The target is a DUF2017 family protein from Verrucomicrobiota, possibly a single domain of the full protein. Its site is mostly helical, mixing nonpolar side chains such as Trp48, Leu52, Ala92 and Leu96 with charged ones such as Asp51, Glu85, Arg89 and Arg99. Loops add Val33, Ala36 and Met151.

Target sequence: MKRVEVRLSITAVAPLLDLIKSVADELHTTLAVPLALSDADTELASVWKEDLLESQRNDCDRLFSLFDQEFFTEGVVAFDRDNAECVLRACAALRLRFRATHLVNIPDDTLEALEASSSMTGLSEAEQKAFSCFLFLDELQKIILKYLDPMAVEEDE

The binder is a 67-residue minibinder that meets the site with three strands, a helix and loops.

Starting binder: KKYLVRLYLAVSKSKGIVYPEFLEKIVESDEELKEVKKEYRKKVREAFKKYKNNPYIHWYLKVEELD

Structure prediction before any mutation:
């Protein structure tokens, strides 16, 4: 089974984990895509809500399990087929939540320009931290899609 | 055995949410289960291809055994 180890900067990442955890705690009661699941035209959406909330929690738990002793000692996190899909989904859910809350006042065009340049120009101190979380979660997704691609492997078999 | 197979697939953009899909099917054999799971995962793969550069593809594929 393919395994990918990535060395991250402890000093860059560790300060972000408290805010990421705070946002992950909100996903216990709030769906990452709330408008889509609150569509009143489908009873299926309401039956799904509790299942999706539990799935979001489980995915976030898998994400936070990456930041164990090996991360805090050597900055190493490991991805494999067991955790990749869960971590990928957790990052997606968290980025959507960050966009809807801590980054809500940043216009889409401005956010895209900041992502392209990795710039913090014009962001408050709180927005800078949230944007750093947003970028870090994006980087995890890119690593998983580039080196593991969990969707392609299951479909090829 | 019977299985309930469910797919939630949502594609969201920075400016708004593209429509979510909720799919479900009851299947009565392991071979039907394999085929429906393959069909649903193909839908997810097609979303990644269609909406490339979209970081907000969100999905859950769930299988529940019914007895």

All structures and binding outcomes here are computed, and none is measured. Each step makes substitutions in the binder and is compared with the template, the best design so far.

The first step puts asparagine in place of both Phe22 and Arg41, and tyrosine in place of Phe48. Predicted affinity is about the same, and the template stays. On the second strand, Asn22 only grazes the target's Leu37 and Trp48, where phenylalanine packed. In the helix, Asn41 gives up a salt bridge to the target's Glu85, while Tyr48 keeps the packing on its Leu145 and Met151. New contacts from the binder's Tyr8 and Tyr60 may offset the losses.

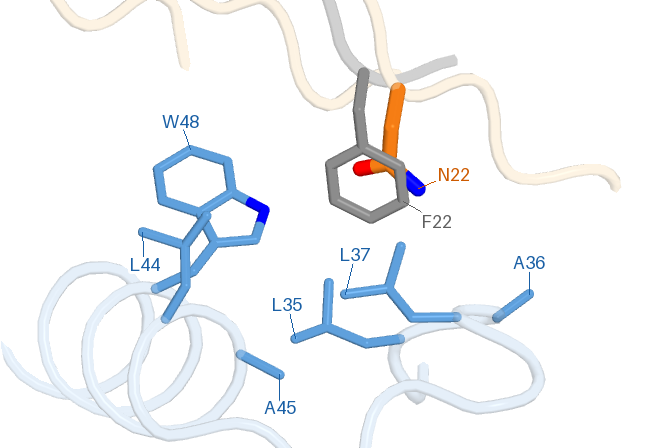
Asparagine (orange) in place of Phe22 (gray), with the target's Leu37, Leu44 and Trp48 in blue. These views use one predicted model apiece and draw its polar contacts as dashes; only those that persist from model to model count as bonds in the text.

Histidine in place of Arg45 leaves the modelled interface about as good as before. This helix position had no stable contact and now rests on the target's Met151, but the extra touch brings no clear gain and is not kept.

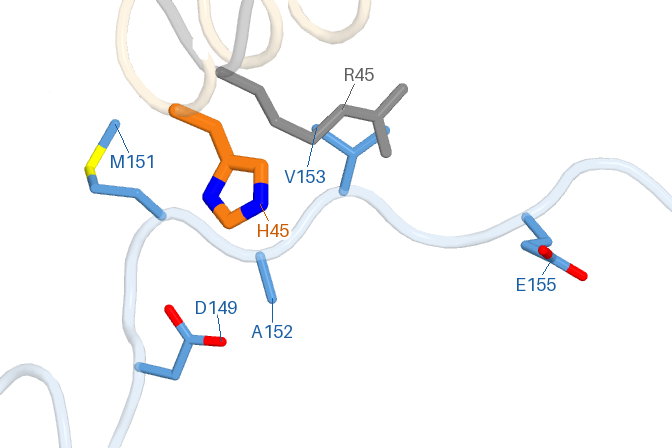
Histidine in place of Arg45, near the target's Asp149 and Met151.

Next come phenylalanine in place of Leu7, tyrosine in place of Pro20 and lysine in place of Arg41. The calculation is indifferent, so the template stands. Phe7 merely brushes the target's Trp48, as leucine did, and Lys41 preserves the salt bridge to Glu85. Tyr20 packs on the target's Ala36 and hydrogen-bonds to its backbone, but the binder's Tyr60 and Lys62 lose hydrogen bonds.

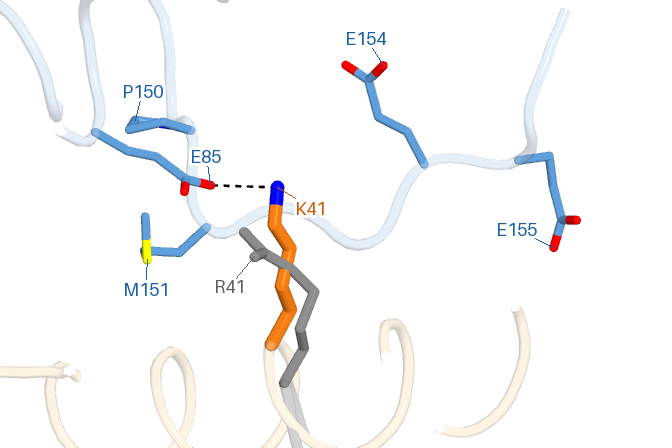
Lysine in place of Arg41, with the target's Glu85, Glu154 and Glu155.

Asparagine in place of Ser14, with aspartate in place of both Pro55 and Tyr60, is disfavored by the calculation and dropped. The binder cannot be placed reliably, so only the old contacts are informative. The two loop residues lay against the target's Asp108 and Arg95, while Tyr60, on the third strand, covered its Leu52, Ser55 and Arg89 and hydrogen-bonded to Asp59. Trading that ring for a short acid near a target acid could be costly, though the substitution is not isolated.

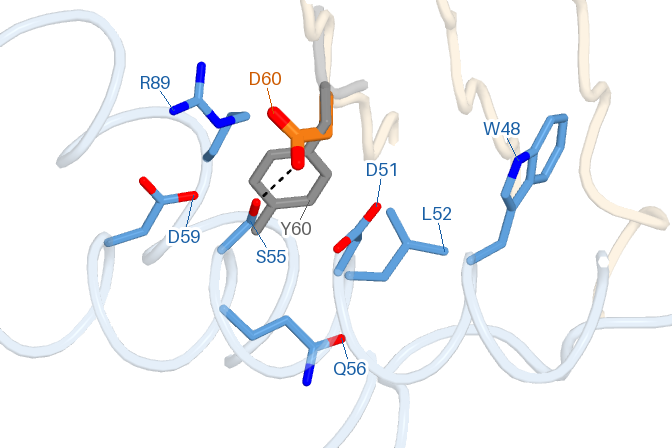
Aspartate in place of Tyr60, with the target's Leu52, Ser55, Asp59 and Arg89.

With leucine in place of His58, predicted affinity increases greatly, and this design becomes the template. From the third strand, histidine touched the target's Val33 and Ala93. Leucine settles against Arg89, Ala92, Ala93 and Leu96. The alanines, the leucine and the hydrocarbon stem of the arginine form a largely nonpolar patch, which plausibly suits a compact aliphatic side chain better than a polar ring.

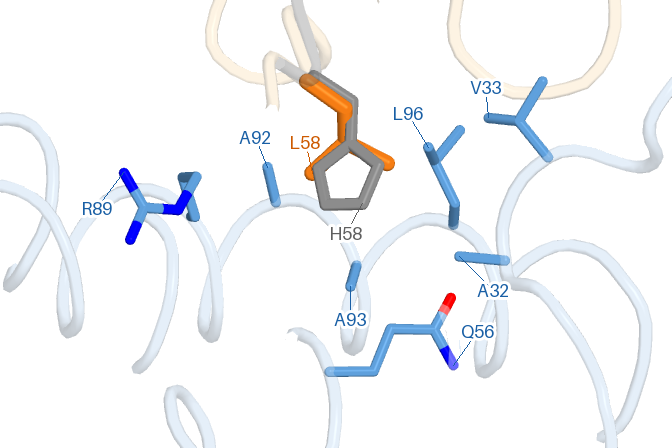
Leucine in place of His58, among the target's Arg89, Ala92, Ala93 and Leu96.

Tyrosine in place of Leu58 is predicted to weaken binding sharply, so leucine stays. Tyrosine hydrogen-bonds to the target's Ser55 and Asp59 and still touches Arg89 and Ala93, but leaves Ala92 and Leu96. The new polar bonds apparently cannot repay the lost nonpolar fit.

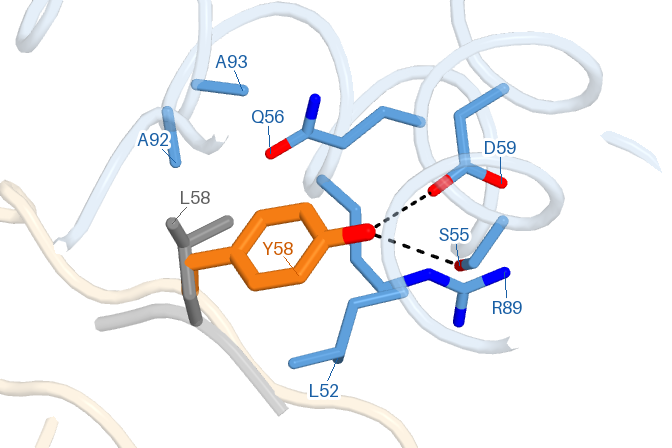
Tyrosine in place of Leu58, with the target's Ser55, Asp59, Arg89 and Ala93.

The following step has aspartate in place of Ser12, glutamate in place of Phe22 and histidine in place of Leu58. The modelled interface deteriorates, and the template is retained. Asp12, on the first strand, gains a salt bridge to the target's Arg99. Glu22 exchanges packing on the target's Leu44 and Trp48 for a backbone hydrogen bond to Ala36, and His58 holds only Ala93. Undoing the leucine could explain the decline by itself, leaving the value of the acids unclear.

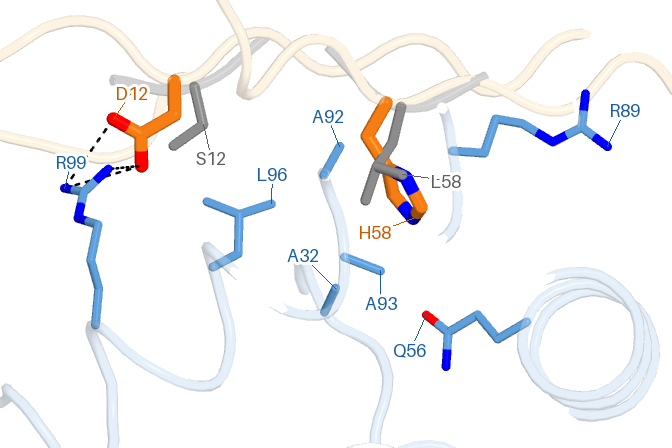
Histidine in place of Leu58 and aspartate in place of Ser12, with the target's Ala93, Leu96 and Arg99.

Isoleucine in place of both Tyr8 and Trp59, with glycine in place of Leu58, is computed to be highly unfavorable and is discarded. No dependable binding arrangement emerges. Tyr8 had covered the target's Leu35, Trp48 and Leu52, and Trp59 had spanned its Glu85, Leu88, Arg89 and Met151. Shrinking both while removing the side chain at 58 probably strips away too much packing, and glycine may also loosen the strand.

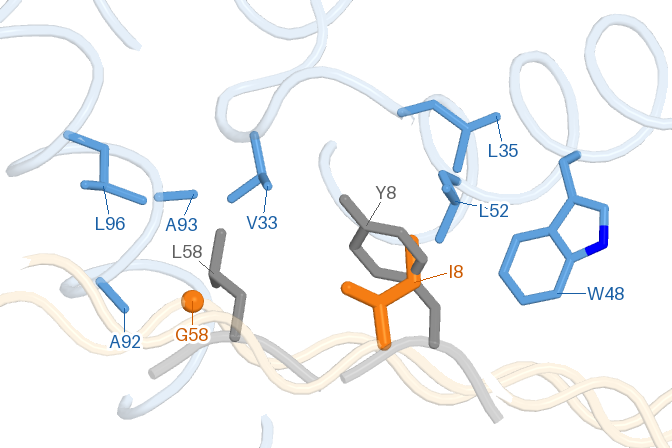
Isoleucine in place of Tyr8 and glycine in place of Leu58, with the target's Trp48, Leu52, Ala92 and Leu96.

With methionine in place of both Phe48 and Lys62, predicted affinity decreases, and neither is kept. The binder's Met48 still meets the target's Met151 but lets go of Leu88. On the third strand, Met62 trades a hydrogen bond to the target's Ser55 for packing on Trp48, Asp51 and Leu52. The loss of the ring, or of a positive charge near Asp51, may be responsible.

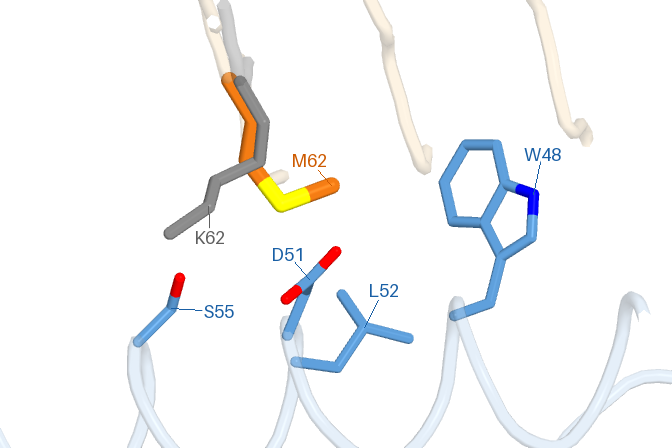
Methionine in place of Lys62, beside the target's Trp48, Asp51, Leu52 and Ser55.

Arginine in place of both Lys15 and Leu23, with asparagine in place of Phe48, is strongly disfavored by the calculation, leaving the template as it is. The loop residue Arg15 lies against the target's Asp108, whereas lysine sat by the like-charged Arg99. Position 23 has almost no contact either way. The likeliest cost is the small, polar Asn48, which abandons the target's Leu88 and Met151 and scarcely reaches Leu145.

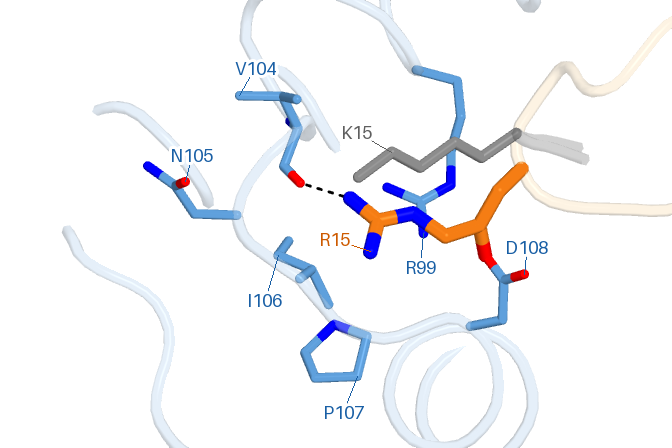
Arginine in place of Lys15, near the target's Arg99 and Asp108.

Another step puts isoleucine in place of Leu23 and tryptophan in place of both Tyr56 and Leu58. It is predicted to weaken binding and is set aside. Ile23 makes no lasting contact. In its loop, Trp56 extends its packing to the target's Arg99 but loses tyrosine's hydrogen bond to Arg95. Trp58 touches the target's Val33 and Ala93, as the original histidine did, again suggesting that rings fit poorly against Ala92 and Leu96.

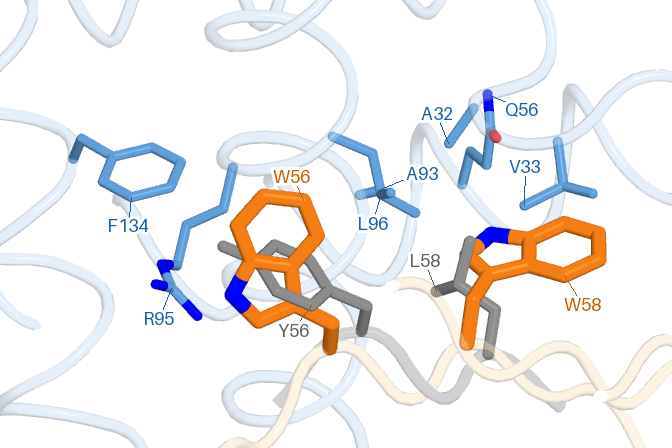
Tryptophan in place of Leu58 and Tyr56, with the target's Val33, Ala93, Arg95 and Leu96.

Glutamate in place of Tyr8, serine in place of Ala10 and arginine in place of Lys15 are together favored by the calculation, and all enter the template. On the first strand, Glu8 keeps the packing on the target's Trp48 and Leu52 and adds hydrogen bonds to Trp48 and the Ala36 backbone, while Ser10 closes on Val33. Arg15 remains near the target's Arg99, but forms a salt bridge to Asp108 and hydrogen bonds to the Arg99 and Ile106 backbones. These polar contacts may underlie the gain, though arginine at 15 also appeared in a disfavored combination and no substitution earns sole credit.

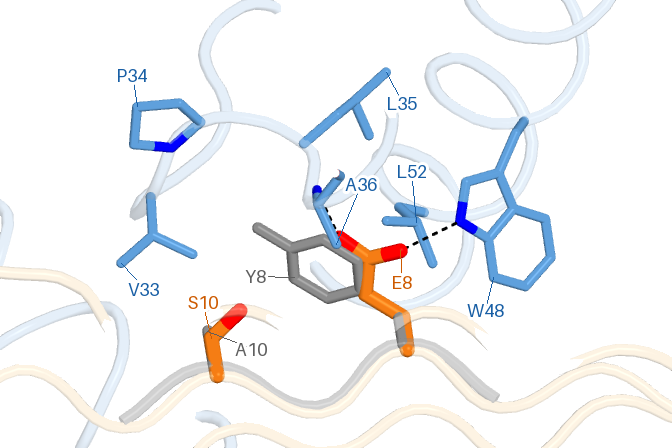
Glutamate in place of Tyr8 and serine in place of Ala10, with the target's Val33, Ala36, Trp48 and Leu52.

Phenylalanine in place of Leu7 and tyrosine in place of Pro20 return, this time without lysine at 41. The modelled interface improves, and both are carried forward. Their own contacts explain little: Phe7 only skims the target's Trp48, and Tyr20 rests on Ala36 as proline did. The effect may be indirect, since the binder's Arg6 and Phe22 gain packing on the target's Leu44, and Ile17 on Val33, although Glu8 releases Ala36.

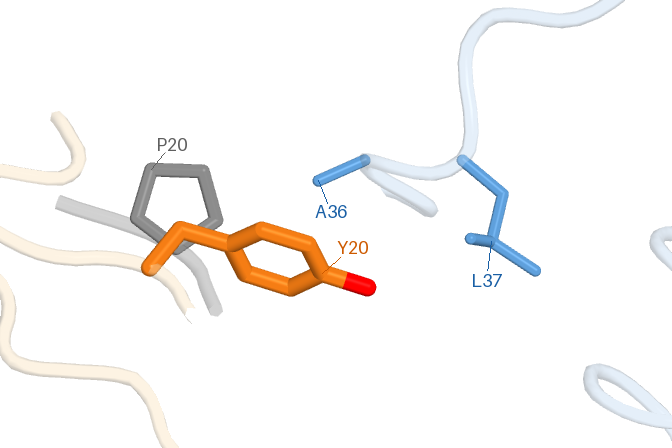
Tyrosine in place of Pro20, beside the target's Ala36 and Leu37.

Arginine in place of Glu24, asparagine in place of Arg41 and alanine in place of Pro55 leave predicted affinity essentially level, and the template holds. Arg24, on the second strand, gains packing on the target's Leu44. Asn41 forfeits salt bridges to the target's Glu85 and Glu155 and a hydrogen bond to the Pro150 backbone, and Ala55 loses a backbone hydrogen bond to Gln141. As in the first step, Arg41 seems more replaceable than its contacts suggest.

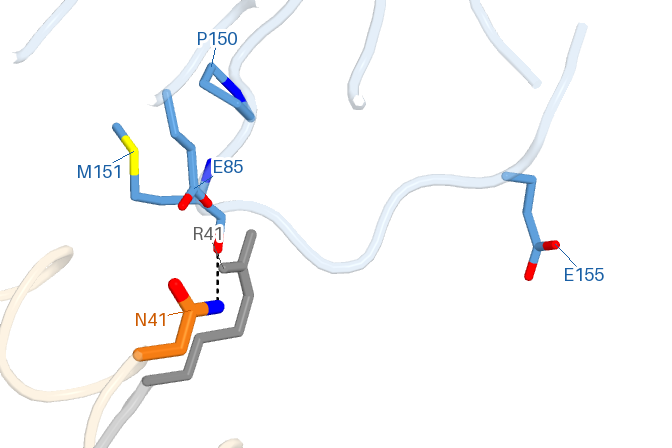
Asparagine in place of Arg41, with the target's Glu85, Pro150 and Glu155.

Leucine in place of Phe48, isoleucine in place of Leu58 and valine in place of Lys62 bring a large decrease in predicted affinity and are rejected. Leu48 keeps the same target partners, Leu145 and Met151. Ile58 shifts from the target's Arg89 toward Ala93, Val62 loses a salt bridge to Glu54, and the binder's Arg15 loses its bridge to Asp108. Being nonpolar may not suffice at 48 and 58, but shape and lost charge cannot be separated here.

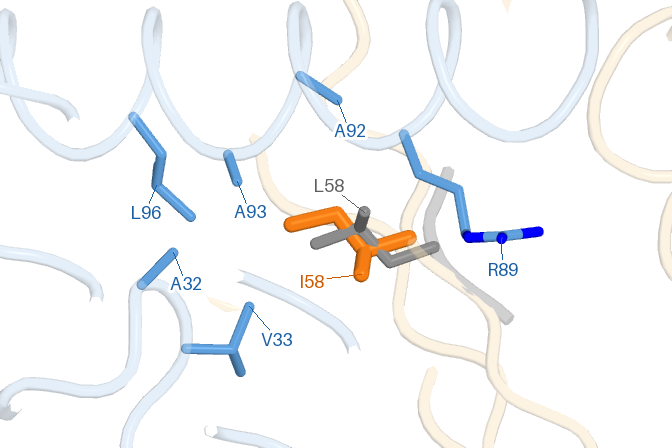
Isoleucine in place of Leu58, with the target's Arg89, Ala92 and Ala93.

With serine in place of Arg6, lysine in place of Phe48 and tyrosine in place of Trp59, the modelled interface deteriorates markedly, so the template is unchanged. Ser6, on the first strand, no longer reaches the target's Leu44, and Lys48 makes only glancing contact with Leu145 and Met151. Tyr59 hydrogen-bonds to the target's Glu85 but leaves Leu88 and Arg89. Each sheds packing, which probably outweighs the new bond.

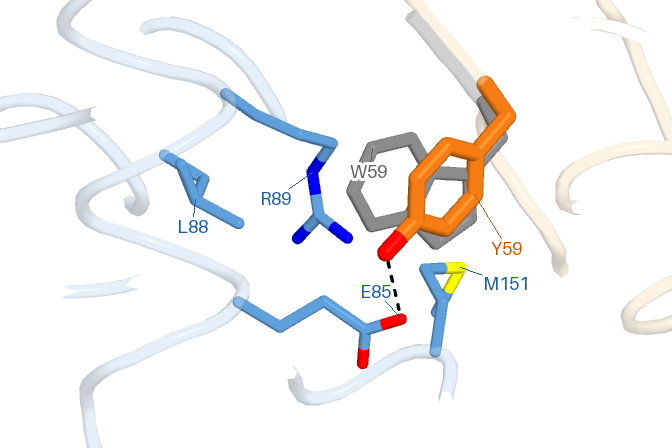
Tyrosine in place of Trp59, with the target's Glu85, Leu88, Arg89 and Met151.

Tyrosine in place of Glu8, histidine in place of Trp59 and phenylalanine in place of Lys62 are computed to be unfavorable and are not adopted. Tyr8 picks up the target's Leu52 but lacks the hydrogen bond to Trp48. The smaller His59 loses the target's Glu85 and Leu88, and Phe62 spreads onto Leu52 and Ser55 at the price of the Glu54 salt bridge. Added aromatic packing apparently does not cover these losses.

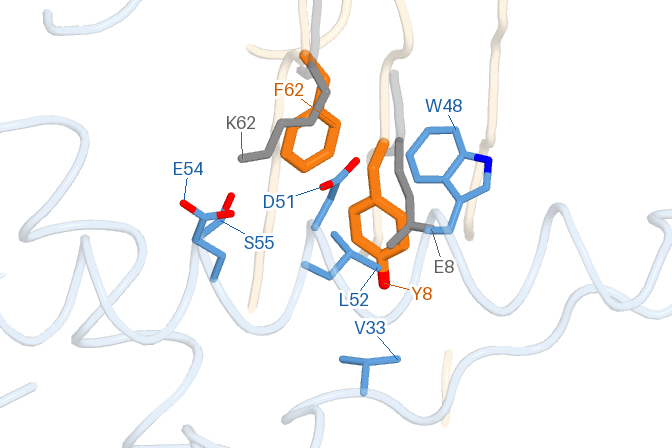
Phenylalanine in place of Lys62 and tyrosine in place of Glu8, with the target's Trp48, Leu52 and Glu54.

The best design overall carries Phe7, Glu8, Ser10, Arg15, Tyr20 and Leu58. The calculation favors it far above the starting binder and models its interface with confidence.

Final binder: KKYLVRFELSVSKSRGIVYYEFLEKIVESDEELKEVKKEYRKKVREAFKKYKNNPYILWYLKVEELD

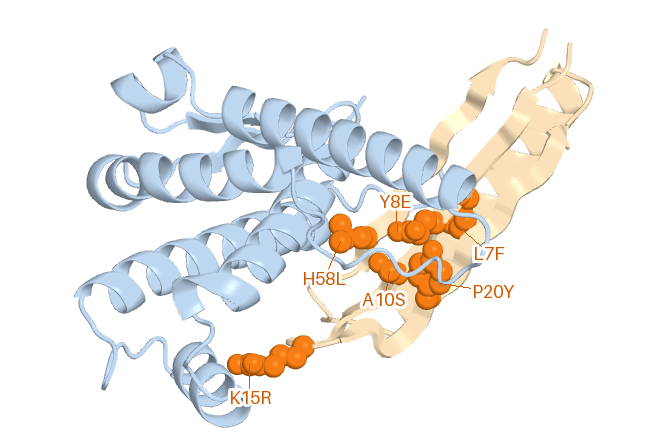
The final complex, with the target pale blue, the binder pale orange and the side chains that differ from the start as orange spheres.

The predictions most clearly favor leucine at binder position 58, against the target's Arg89 and Ala92. Histidine and tyrosine fare much worse there as single substitutions. Evidence from combinations supports tryptophan at 59 and an aromatic ring at 48, both against the target's Met151, and more tentatively tyrosine at 56 and 60.

Around this core, the predictions favor lysine at 62, near the target's Asp51 and Glu54. They also favor two sets: Glu8, Ser10 and Arg15, which supply hydrogen bonds and a salt bridge to the target's Asp108, and, with those present, Phe7 and Tyr20. Binder positions 41 and 45 appear tolerant. The choices to avoid, on these calculations, are rings at 58, smaller residues at 59, nonaromatic residues at 48, nonpolar residues at 62, and hydrogen bonds gained at the expense of core packing.